User: My target is a YchJ-like middle NTF2-like domain-containing protein from Campylobacterota: MNPEELMRSRYEAFVKEDWNYLAKTSIHQTVEDLSHPTSIEWLKLDVIDVIEDSVEFKAYYRENGKINVLHEKSKFVKIDNIWKYLDGELFNTKIERNESCPCGSGKKFKKCCG
My starting antibody Fv: VH: QVQLVQSGAEVKKPGSSVKVSCKASGGTKLPRAISWVRQAPGQGLEWMGSIFIRKGRANYAQKFQGRVTITADESTSTAYMELSSLRSEDTAVYYCARRDRNKFEHWGQGTLVTVSS VL: DIQMTQSPSSVSASVGDRVTITCRASQGIIYSLNWYQQKPGKAPKLLIYAAYLLKSGVPSRFSGSGSGTDFTLTISSLQPEDFATYYCQQYYGTWTFGQGTKVEIK

Predicted complex (target, then binder):
């Protein structure tokens, strides 16, 4: 499993709230730190860039009626020939008003959920 | 973009308590931990504890267990640190910092707490 | 708790010098180490995370290396704005900082 495949599987684990999988596939994330009560609805995942050990992505979610984006450049490290999530840099990204709405309506963000 | 604004400096007597606030604004709305880190004059940084604002669950360094209480108000995006039974050794600058993954990228300006007779 | 020991406690250097600061963990921490810069009266500023990853916006003269127990922060060519105190910080267990290394003008 390469870094992009790993990142995508971890996104699916977030959607399913599979905290054990997320902890197992990381260097130091724990179930205690990962698990939390939430009303988050994950809407879509956009992979922005993939370079050897790095994956940059935007994951869109709804929380309390508002749509937000998790924009991260994630870094991975290979331990015993197995890729694991190491850490990531978070960006303070705003959803562009003319961007396709993450809810999947086909409308621009401003005219739908913006 | 992310800003952490702390309450002002305080002068306290030994045996009293202090409560410092930290209002967070901007940045990603996903679960965030606000941590408290202090620094005595001429000394290094010391992690005291943290809280996940949405969970309301706080974790404490063993040294401070029983004396520190960390709380949060999600509606105002404000975290609080209360330190009781103050001693002169508690004189320090108290920082709040937002944990983004495994690091502190955003820090408050610091709050000087002076404990003197 | 995992103890972090920095060396040296201080270093006197001139602009243009190569400066190396080390941090040793009391047990293996893989890559779970950050480096911060702090100037007097200011909050710490993140430089390096996960032992070797440069924070966006930090000048490329800063670099980090190491894994396990022995870690190094290097400033390849010291600039006037780099005179500060530097801290390592581990997150493998409970969060602890090194005692700091002060970089002073010679």
């Amino acid at each position: 499993m390469n870094p992009e495949e790993l990142m995508r599987s971890r996104y699916e684990a977030f959607v399913k709230e599979d905290w054990n999988y997320l902890a197992k596939t990381s260097i130091h994330q724990t179930v205690e730190d990962l698990s939390h009560p939430t009303s988050i609805e994950w809407l879509k995942l956009d992979v922005i860039d993939v370079i050897e050990d790095s994956v940059e992505f935007k994951a869109y979610y709804r929380e309390n009626g508002k749509i937000n984006v998790l924009h991260e450049k994630s870094k991975f490290v290979k331990i015993d020939n197995i890729w694991k999530y190491l850490d990531g840099e978070l960006f303070n990204t705003k959803i562009e008003r003319n961007e396709s709405c993450p809810c999947g309506s086909g409308k621009k963000f401003k005219k739908c959920c913006g | 973009q992310v800003q952490l604004v702390q309450s002002g400096a305080e002068v306290k007597k030994p045996g009293s308590s202090v409560k410092v606030s930290c209002k967070a604004s901007g940045g990603t709305k996903l679960p965030r931990a606000i941590s408290w880190v202090r620094q005595a004059p001429g000394q290094g940084l010391e992690w005291m504890g943290s809280i996940f604002i949405r969970k309301g669950r706080a974790n404490y360094a063993q040294k401070f267990q029983g004396r520190v209480t960390i709380t949060a108000d999600e509606s105002t995006s404000t975290a609080y640190m209360e330190l009781s039974s103050l001693r002169s050794e508690d004189t320090a600058v108290y920082y709040c910092a937002r944990r983004d993954r495994n690091k502190f990228e955003h820090w408050g300006q610091g709050t000087l707490v002076t404990v003197s007779s | 708790d995992i103890q972090m020991t920095q060396s040296p406690s201080s270093v006197s250097a001139s602009v243009g010098d190569r400066v190396t600061i080390t941090c040793r963990a009391s047990q293996g921490i893989i890559y779970s180490l950050n480096w911060y810069q702090q100037k007097p009266g200011k909050a710490p500023k993140l430089l390096i995370y996960a032992a070797y990853l440069l924070k966006s916006g930090v000048p490329s003269r800063f670099s980090g290396s190491g894994s396990g127990t022995d870690f190094t922060l290097t400033i390849s060519s010291l600039q006037p704005e780099d005179f500060a105190t530097y801290y390592c910080q581990q997150y493998y267990g409970t969060w602890t900082f090194g005692q700091g290394t002060k970089v002073e003008i010679k």
How does it sit?

Advisor: Its heavy-chain loops reach an aromatic patch around target Trp42 and Tyr61 and pair basic residues with target Glu32, Asp33, Glu63, Glu72 and Asp87. The light chain covers target Ile27, His28, Leu86 and Glu89. Numbering runs sequentially along each chain. All structures and outcomes here are computed predictions, plausible but untested.

User: What does the first round do, with heavy-chain Leu30Phe + light-chain Tyr31Lys + Tyr52Phe + Tyr92Leu?

Advisor: Heavy-chain Leu30 nestles against target Trp42, Tyr61 and Leu70. Light-chain Tyr31 and Tyr52 cover target Leu86, while Tyr92 grazes target His28. The modelled interaction gets much weaker. No replacement keeps a steady contact, perhaps because both hydrophobic patches are disturbed together.

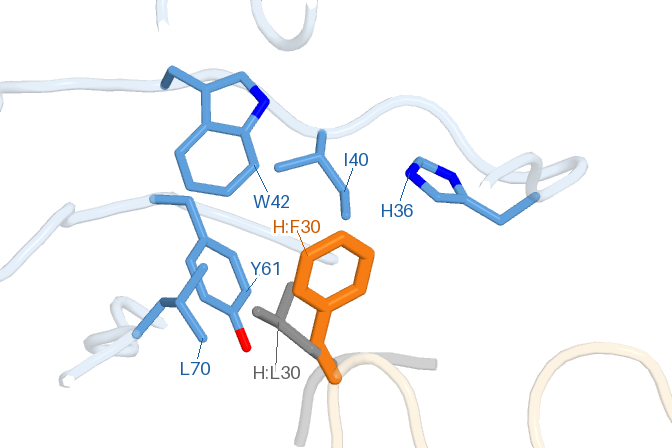
Heavy-chain Leu30Phe near target Trp42 and Tyr61, with old side chains gray, new ones orange and target residues blue. Throughout, dashed lines are the polar contacts of just the one model drawn; some don't hold up in repeat predictions, and the text doesn't count them.

User: And heavy-chain Arg101Tyr + light-chain Lys55Arg?

Advisor: These positions form salt bridges to target Glu72 and Glu89, respectively. The modelled interaction weakens sharply. No reliable placement emerges, and either change could be responsible.

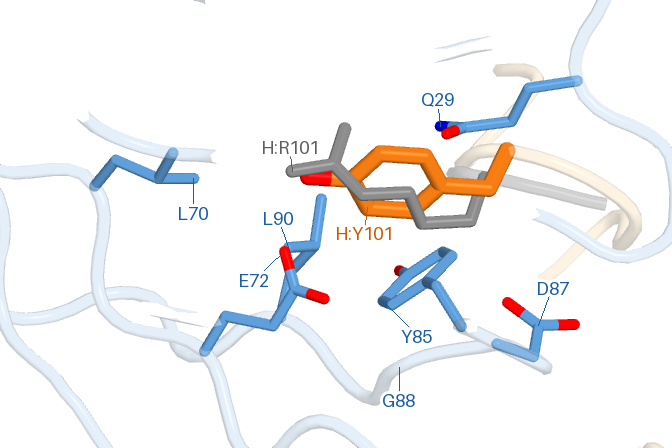
Heavy-chain Arg101Tyr, overlaid on the earlier pose, near target Glu72 and Leu90.

User: What about light-chain Lys55Gln alone?

Advisor: This removes the charge facing target Glu89. The modelled interaction is far weaker, with the binding position uncertain. That salt bridge probably helps anchor the starting design.

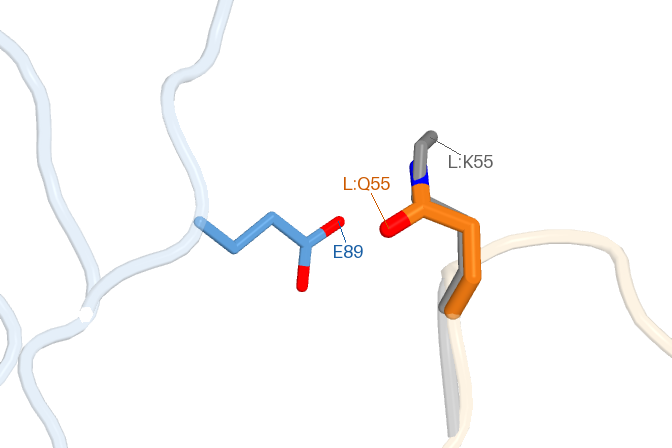
Light-chain Lys55Gln beside target Glu89.

User: Light-chain Ser32His?

Advisor: The serine hydrogen-bonds to target His28. Histidine makes the modelled interaction much weaker and leaves no trustworthy pose. Its ring may be too bulky here.

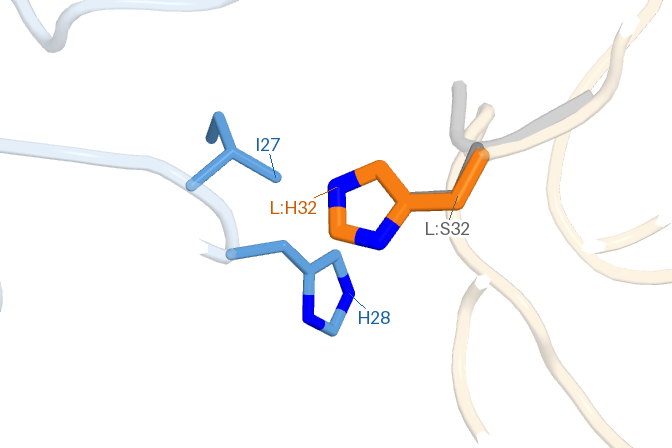
Light-chain Ser32His, overlaid on the earlier pose, near target Ile27 and His28.

User: How about heavy-chain Gly27Ser + Asn59His + Asp100Phe + light-chain Ser56Thr?

Advisor: Heavy-chain Gly27 and Asn59 brush target Asn92 and Glu32, and Asp100 lies against target Leu90. Light-chain Ser56 hydrogen-bonds to target Glu89. The modelled interaction gets weaker. Heavy-chain His59 gains a hydrogen bond to target Glu32 and light-chain Thr56 reaches target Phe91, but heavy-chain Arg101 leaves target Leu90. These contacts don't clearly explain the decline.

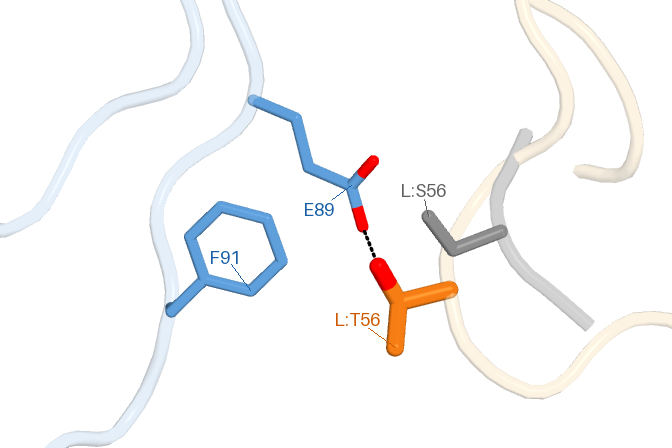
Light-chain Ser56Thr beside target Glu89 and Phe91.

User: Heavy-chain Asn59Val + light-chain Ile30Tyr + Tyr31Phe + Tyr52Leu?

Advisor: Heavy-chain Asn59 skims target Glu32, while the light-chain residues cover target Ile27, Val77 and Leu86. A much weaker modelled interaction results, without a dependable pose. Shape may matter here as well as hydrophobicity.

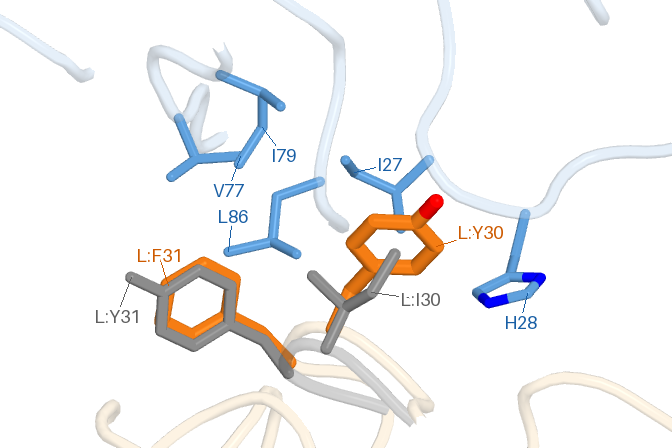
Light-chain Ile30Tyr + Tyr31Phe, overlaid on the earlier pose, near target Ile27, Val77 and Leu86.

User: What happens with heavy-chain Lys29Thr?

Advisor: The lysine rests against target Asn68. The modelled interaction gets stronger, so this becomes the parent sequence. Threonine only grazes target Tyr61 and Val69, but heavy-chain Thr28 and light-chain Tyr92 gain backbone hydrogen bonds to target Tyr61 and His28, while light-chain Ser32 loses its bond. The shorter side chain may let the loop settle.

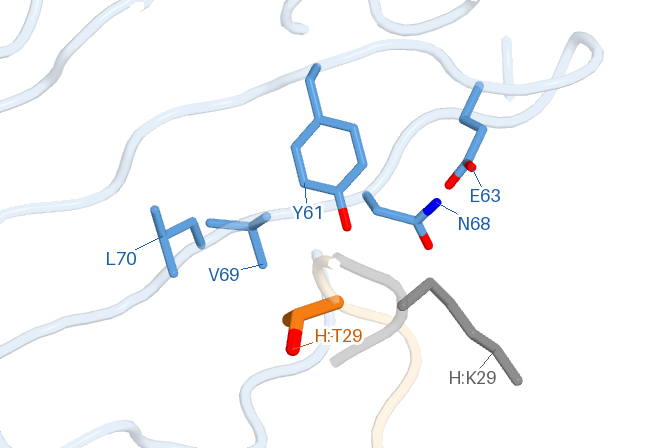
Heavy-chain Lys29Thr near target Tyr61, Asn68 and Val69.

User: And light-chain Ser56Lys?

Advisor: Serine hydrogen-bonds to target Glu89 through both backbone and side chain. With lysine, the modelled interaction weakens. It merely leans on the glutamate, and heavy-chain Thr28 loses its bond to target Tyr61. Opposite charge apparently cannot replace well-placed hydrogen bonds.

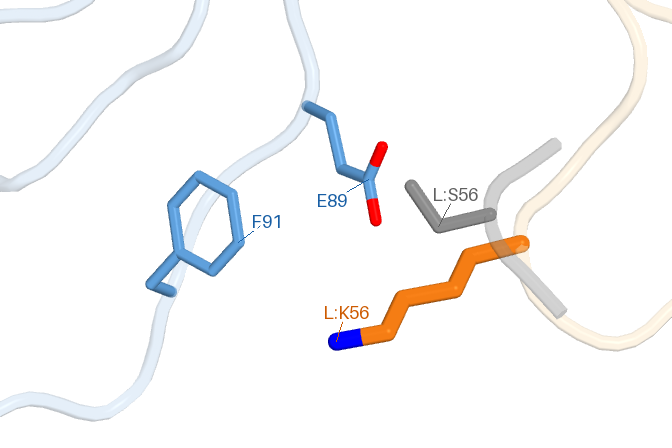
Light-chain Ser56Lys beside target Glu89 and Phe91.

User: What does heavy-chain Arg101Tyr + light-chain Lys55Arg do in this parent sequence?

Advisor: The old residues again pair with target Glu72 and Glu89. The modelled interaction gets weaker. Heavy-chain Tyr101 hydrogen-bonds to target Glu72 and touches target Leu90, whereas light-chain Arg55 finds no lasting partner, making it the likelier cause.

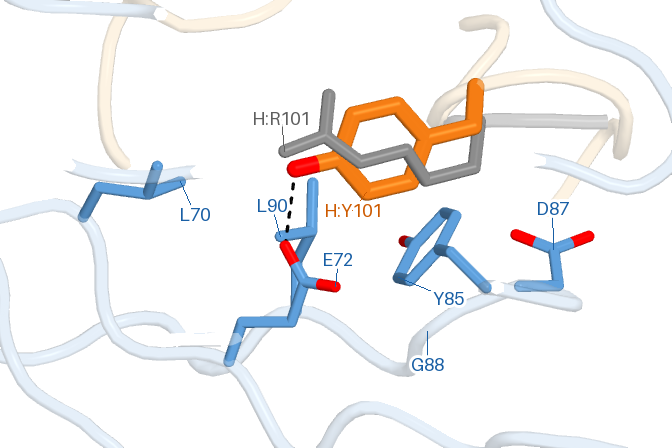
Heavy-chain Arg101Tyr near target Glu72 and Leu90.

User: Heavy-chain Thr28Asn + Pro31Phe + Glu105Ala + light-chain Thr94Ser?

Advisor: Heavy-chain Thr28 bonds to target Tyr61, and Glu105 sits near the like-charged target Glu89. The other two make no steady contact. The modelled interaction strengthens, and all four changes enter the parent sequence.

Heavy-chain Phe31 meets target Phe14, His36 and Leu70, and heavy-chain Asn28 bonds to the backbone of target Val69. Neither heavy-chain Ala105 nor light-chain Ser94 engages the target. Added hydrophobic burial and less repulsion could both help, though no change is isolated.

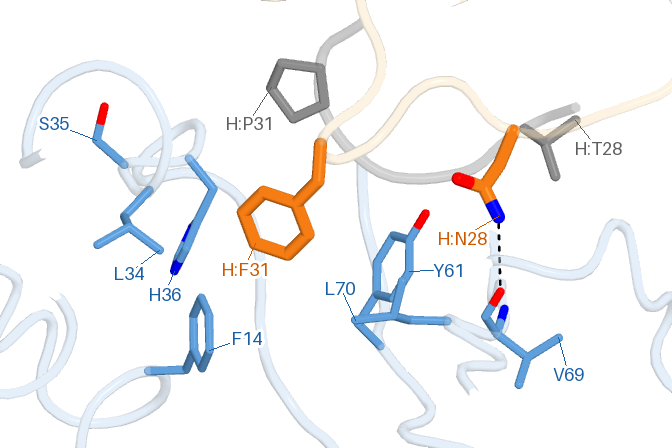
Heavy-chain Thr28Asn + Pro31Phe near target Phe14, His36, Val69 and Leu70.

User: What about heavy-chain Arg57Lys + light-chain Ala50Ser?

Advisor: The arginine pairs with target Glu32, and the alanine touches target Leu86. The modelled interaction is about the same, so the parent sequence stays. Both contacts survive, probably because charge and small size are preserved.

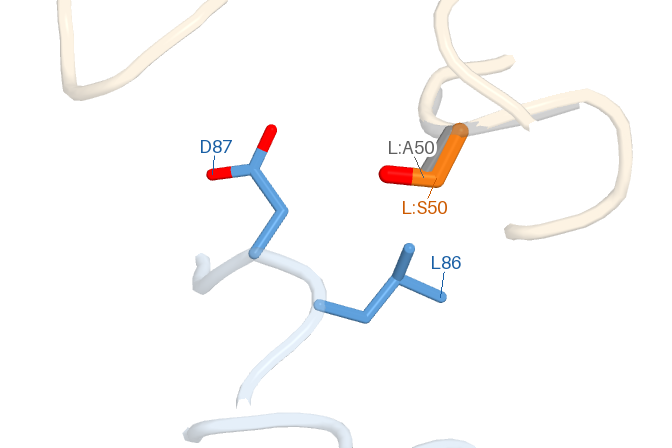
Light-chain Ala50Ser beside target Leu86 and Asp87.

User: Heavy-chain Lys55Asn + Arg99Tyr?

Advisor: The lysine hydrogen-bonds to target Glu32 and Ser35, and the arginine pairs with target Asp33. The modelled interaction becomes far weaker. Neither replacement holds a contact, and heavy-chain Phe52 also leaves target Asp33. This acidic stretch likely needs positive charge opposite it.

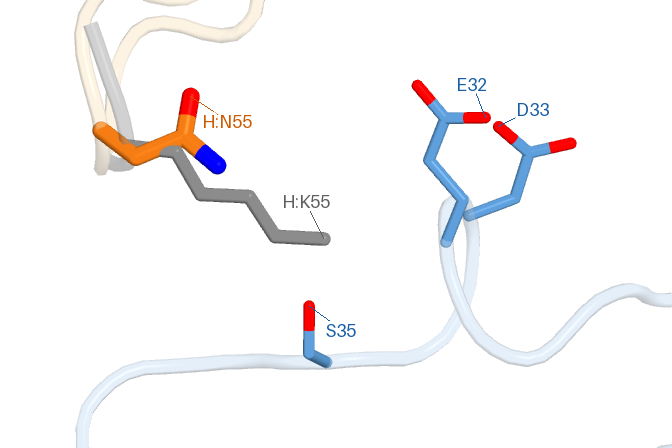
Heavy-chain Lys55Asn near target Glu32, Asp33 and Ser35.

User: And heavy-chain Arg57Lys + Arg101Tyr?

Advisor: These arginines form salt bridges to target Glu32 and Glu72. Little changes in the modelled interaction, and neither change is kept. Lysine retains its bridge, while tyrosine hydrogen-bonds to target Glu72 and lies against target Leu90, apparently an adequate substitute.

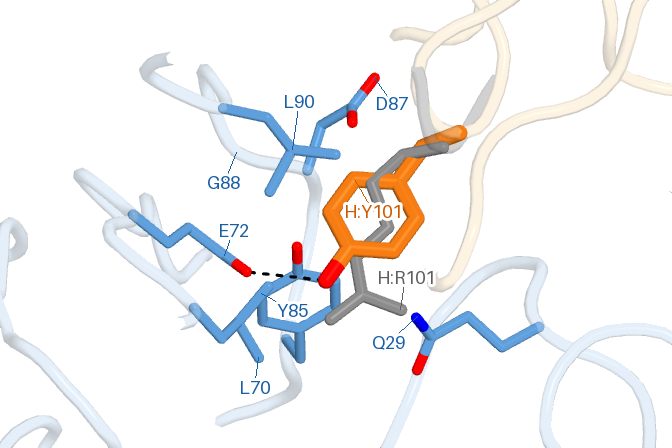
Heavy-chain Arg101Tyr near target Glu72, Tyr85 and Leu90.

User: How does heavy-chain Arg101Tyr + light-chain Ser32Gly fare?

Advisor: The arginine contacts target Glu72 and Leu90, and the serine now only brushes target His28. The modelled interaction gets stronger, giving a new parent sequence.

Tyrosine keeps both partners, and glycine still grazes target His28, whose backbone hydrogen bond with the light chain shifts from Tyr91 to Ile30. Heavy-chain Phe31 trades target His36 for Leu34. Since tyrosine brought no gain in the previous round, glycine may help by giving its loop room, but it is never tried alone.

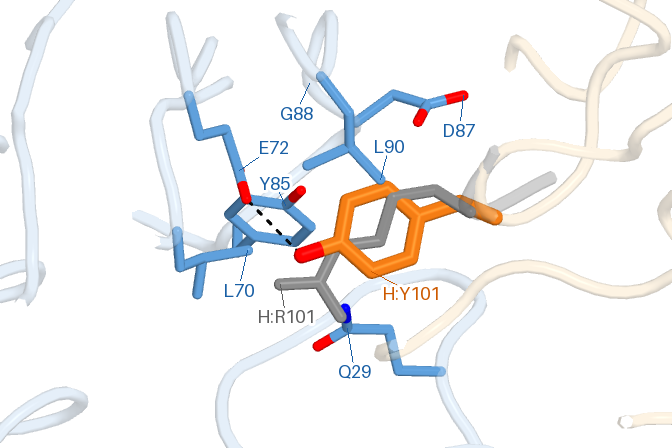
Heavy-chain Arg101Tyr beside target Glu72 and Leu90.

User: Heavy-chain Gly26Gln + light-chain Ser56Tyr?

Advisor: The glycine skims target Asn92, and the serine bonds to target Glu89. The modelled interaction holds roughly level, leaving the parent sequence in place. Glutamine only brushes the target. Tyrosine keeps the backbone hydrogen bond that lysine lost, suggesting this bond matters more than the side-chain one.

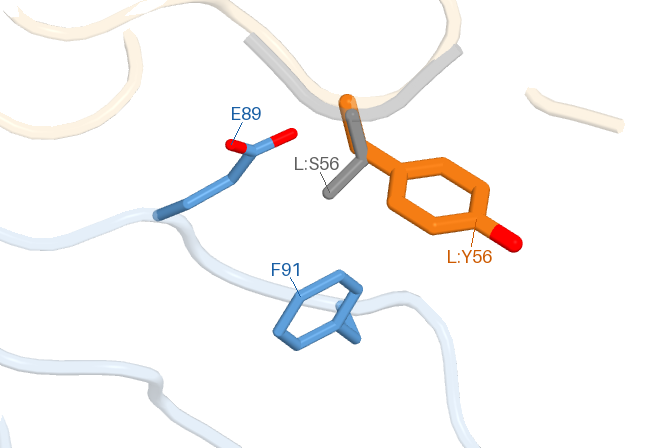
Light-chain Ser56Tyr beside target Glu89 and Phe91.

User: What about heavy-chain Leu30Ile + light-chain Ile30Leu + Tyr31Glu + Tyr49Ser?

Advisor: Heavy-chain Leu30 contacts target Ile40, Trp42 and Tyr61. Light-chain Ile30 meets target Ile27 and His28, Tyr31 covers target Val77 and Leu86, and Tyr49 lies along target Asp87 to Glu89. The modelled interaction gets weaker.

Heavy-chain Ile30 keeps the same partners. Light-chain Leu30 loses target Ile27, Glu31 hardly reaches target Leu86, and Ser49 offers only a hydrogen bond to target Asp87. Lost light-chain packing is the likely cost.

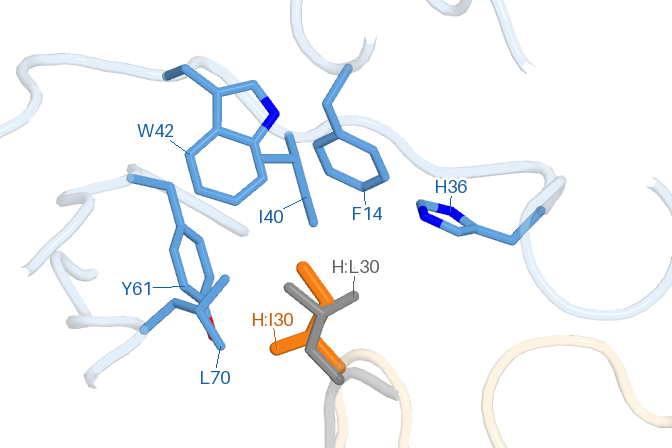
Heavy-chain Leu30Ile near target Ile40, Trp42 and Tyr61.

User: Which design comes out best?

Advisor: The one carrying heavy-chain Thr28Asn + Lys29Thr + Pro31Phe + Arg101Tyr + Glu105Ala + light-chain Ser32Gly + Thr94Ser. Its modelled interaction is far stronger than the starting design's, with a confidently predicted interface.

Its sequence: VH: QVQLVQSGAEVKKPGSSVKVSCKASGGNTLFRAISWVRQAPGQGLEWMGSIFIRKGRANYAQKFQGRVTITADESTSTAYMELSSLRSEDTAVYYCARRDYNKFAHWGQGTLVTVSS VL: DIQMTQSPSSVSASVGDRVTITCRASQGIIYGLNWYQQKPGKAPKLLIYAAYLLKSGVPSRFSGSGSGTDFTLTISSLQPEDFATYYCQQYYGSWTFGQGTKVEIK

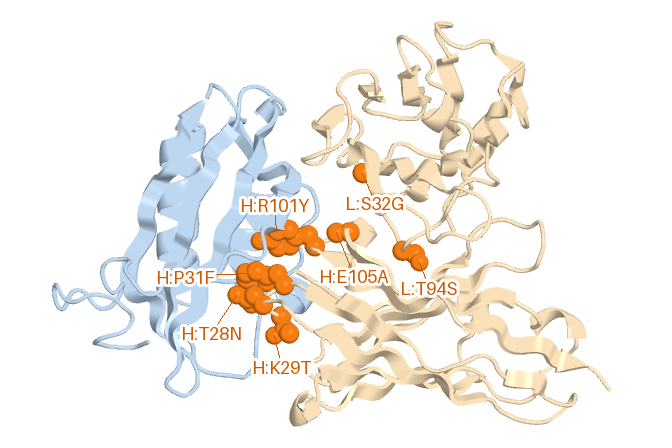
The final complex, with the target pale blue, the binder pale orange and changed side chains as orange spheres.

User: So what does this target want from a binder?

Advisor: The predictions favor hydrophobic heavy-chain residues, Leu30 and Phe31, against target Trp42, Tyr61, Phe14 and Leu70, flanked by small polar Asn28 and Thr29. They favor basic heavy-chain residues at 54, 55, 57 and 103, facing target Glu63, Glu32 and Asp87. Heavy-chain 101 takes tyrosine or arginine, reaching both target Glu72 and Leu90.

On the light chain, they favor Ile30 against target Ile27, tyrosines at 31, 49 and 52 along target Leu86 to Glu89, a tiny residue at 32, and a backbone hydrogen bond from 56 to target Glu89.

They argue against bulk at light-chain 32, lysine at light-chain 56, and replacing light-chain Lys55, although its salt bridge is not among the final contacts. With less certainty, since the changes came in groups, they also discourage charge at light-chain 31, acid at heavy-chain 105, and stripping the positive charges that face target Glu32 and Asp33.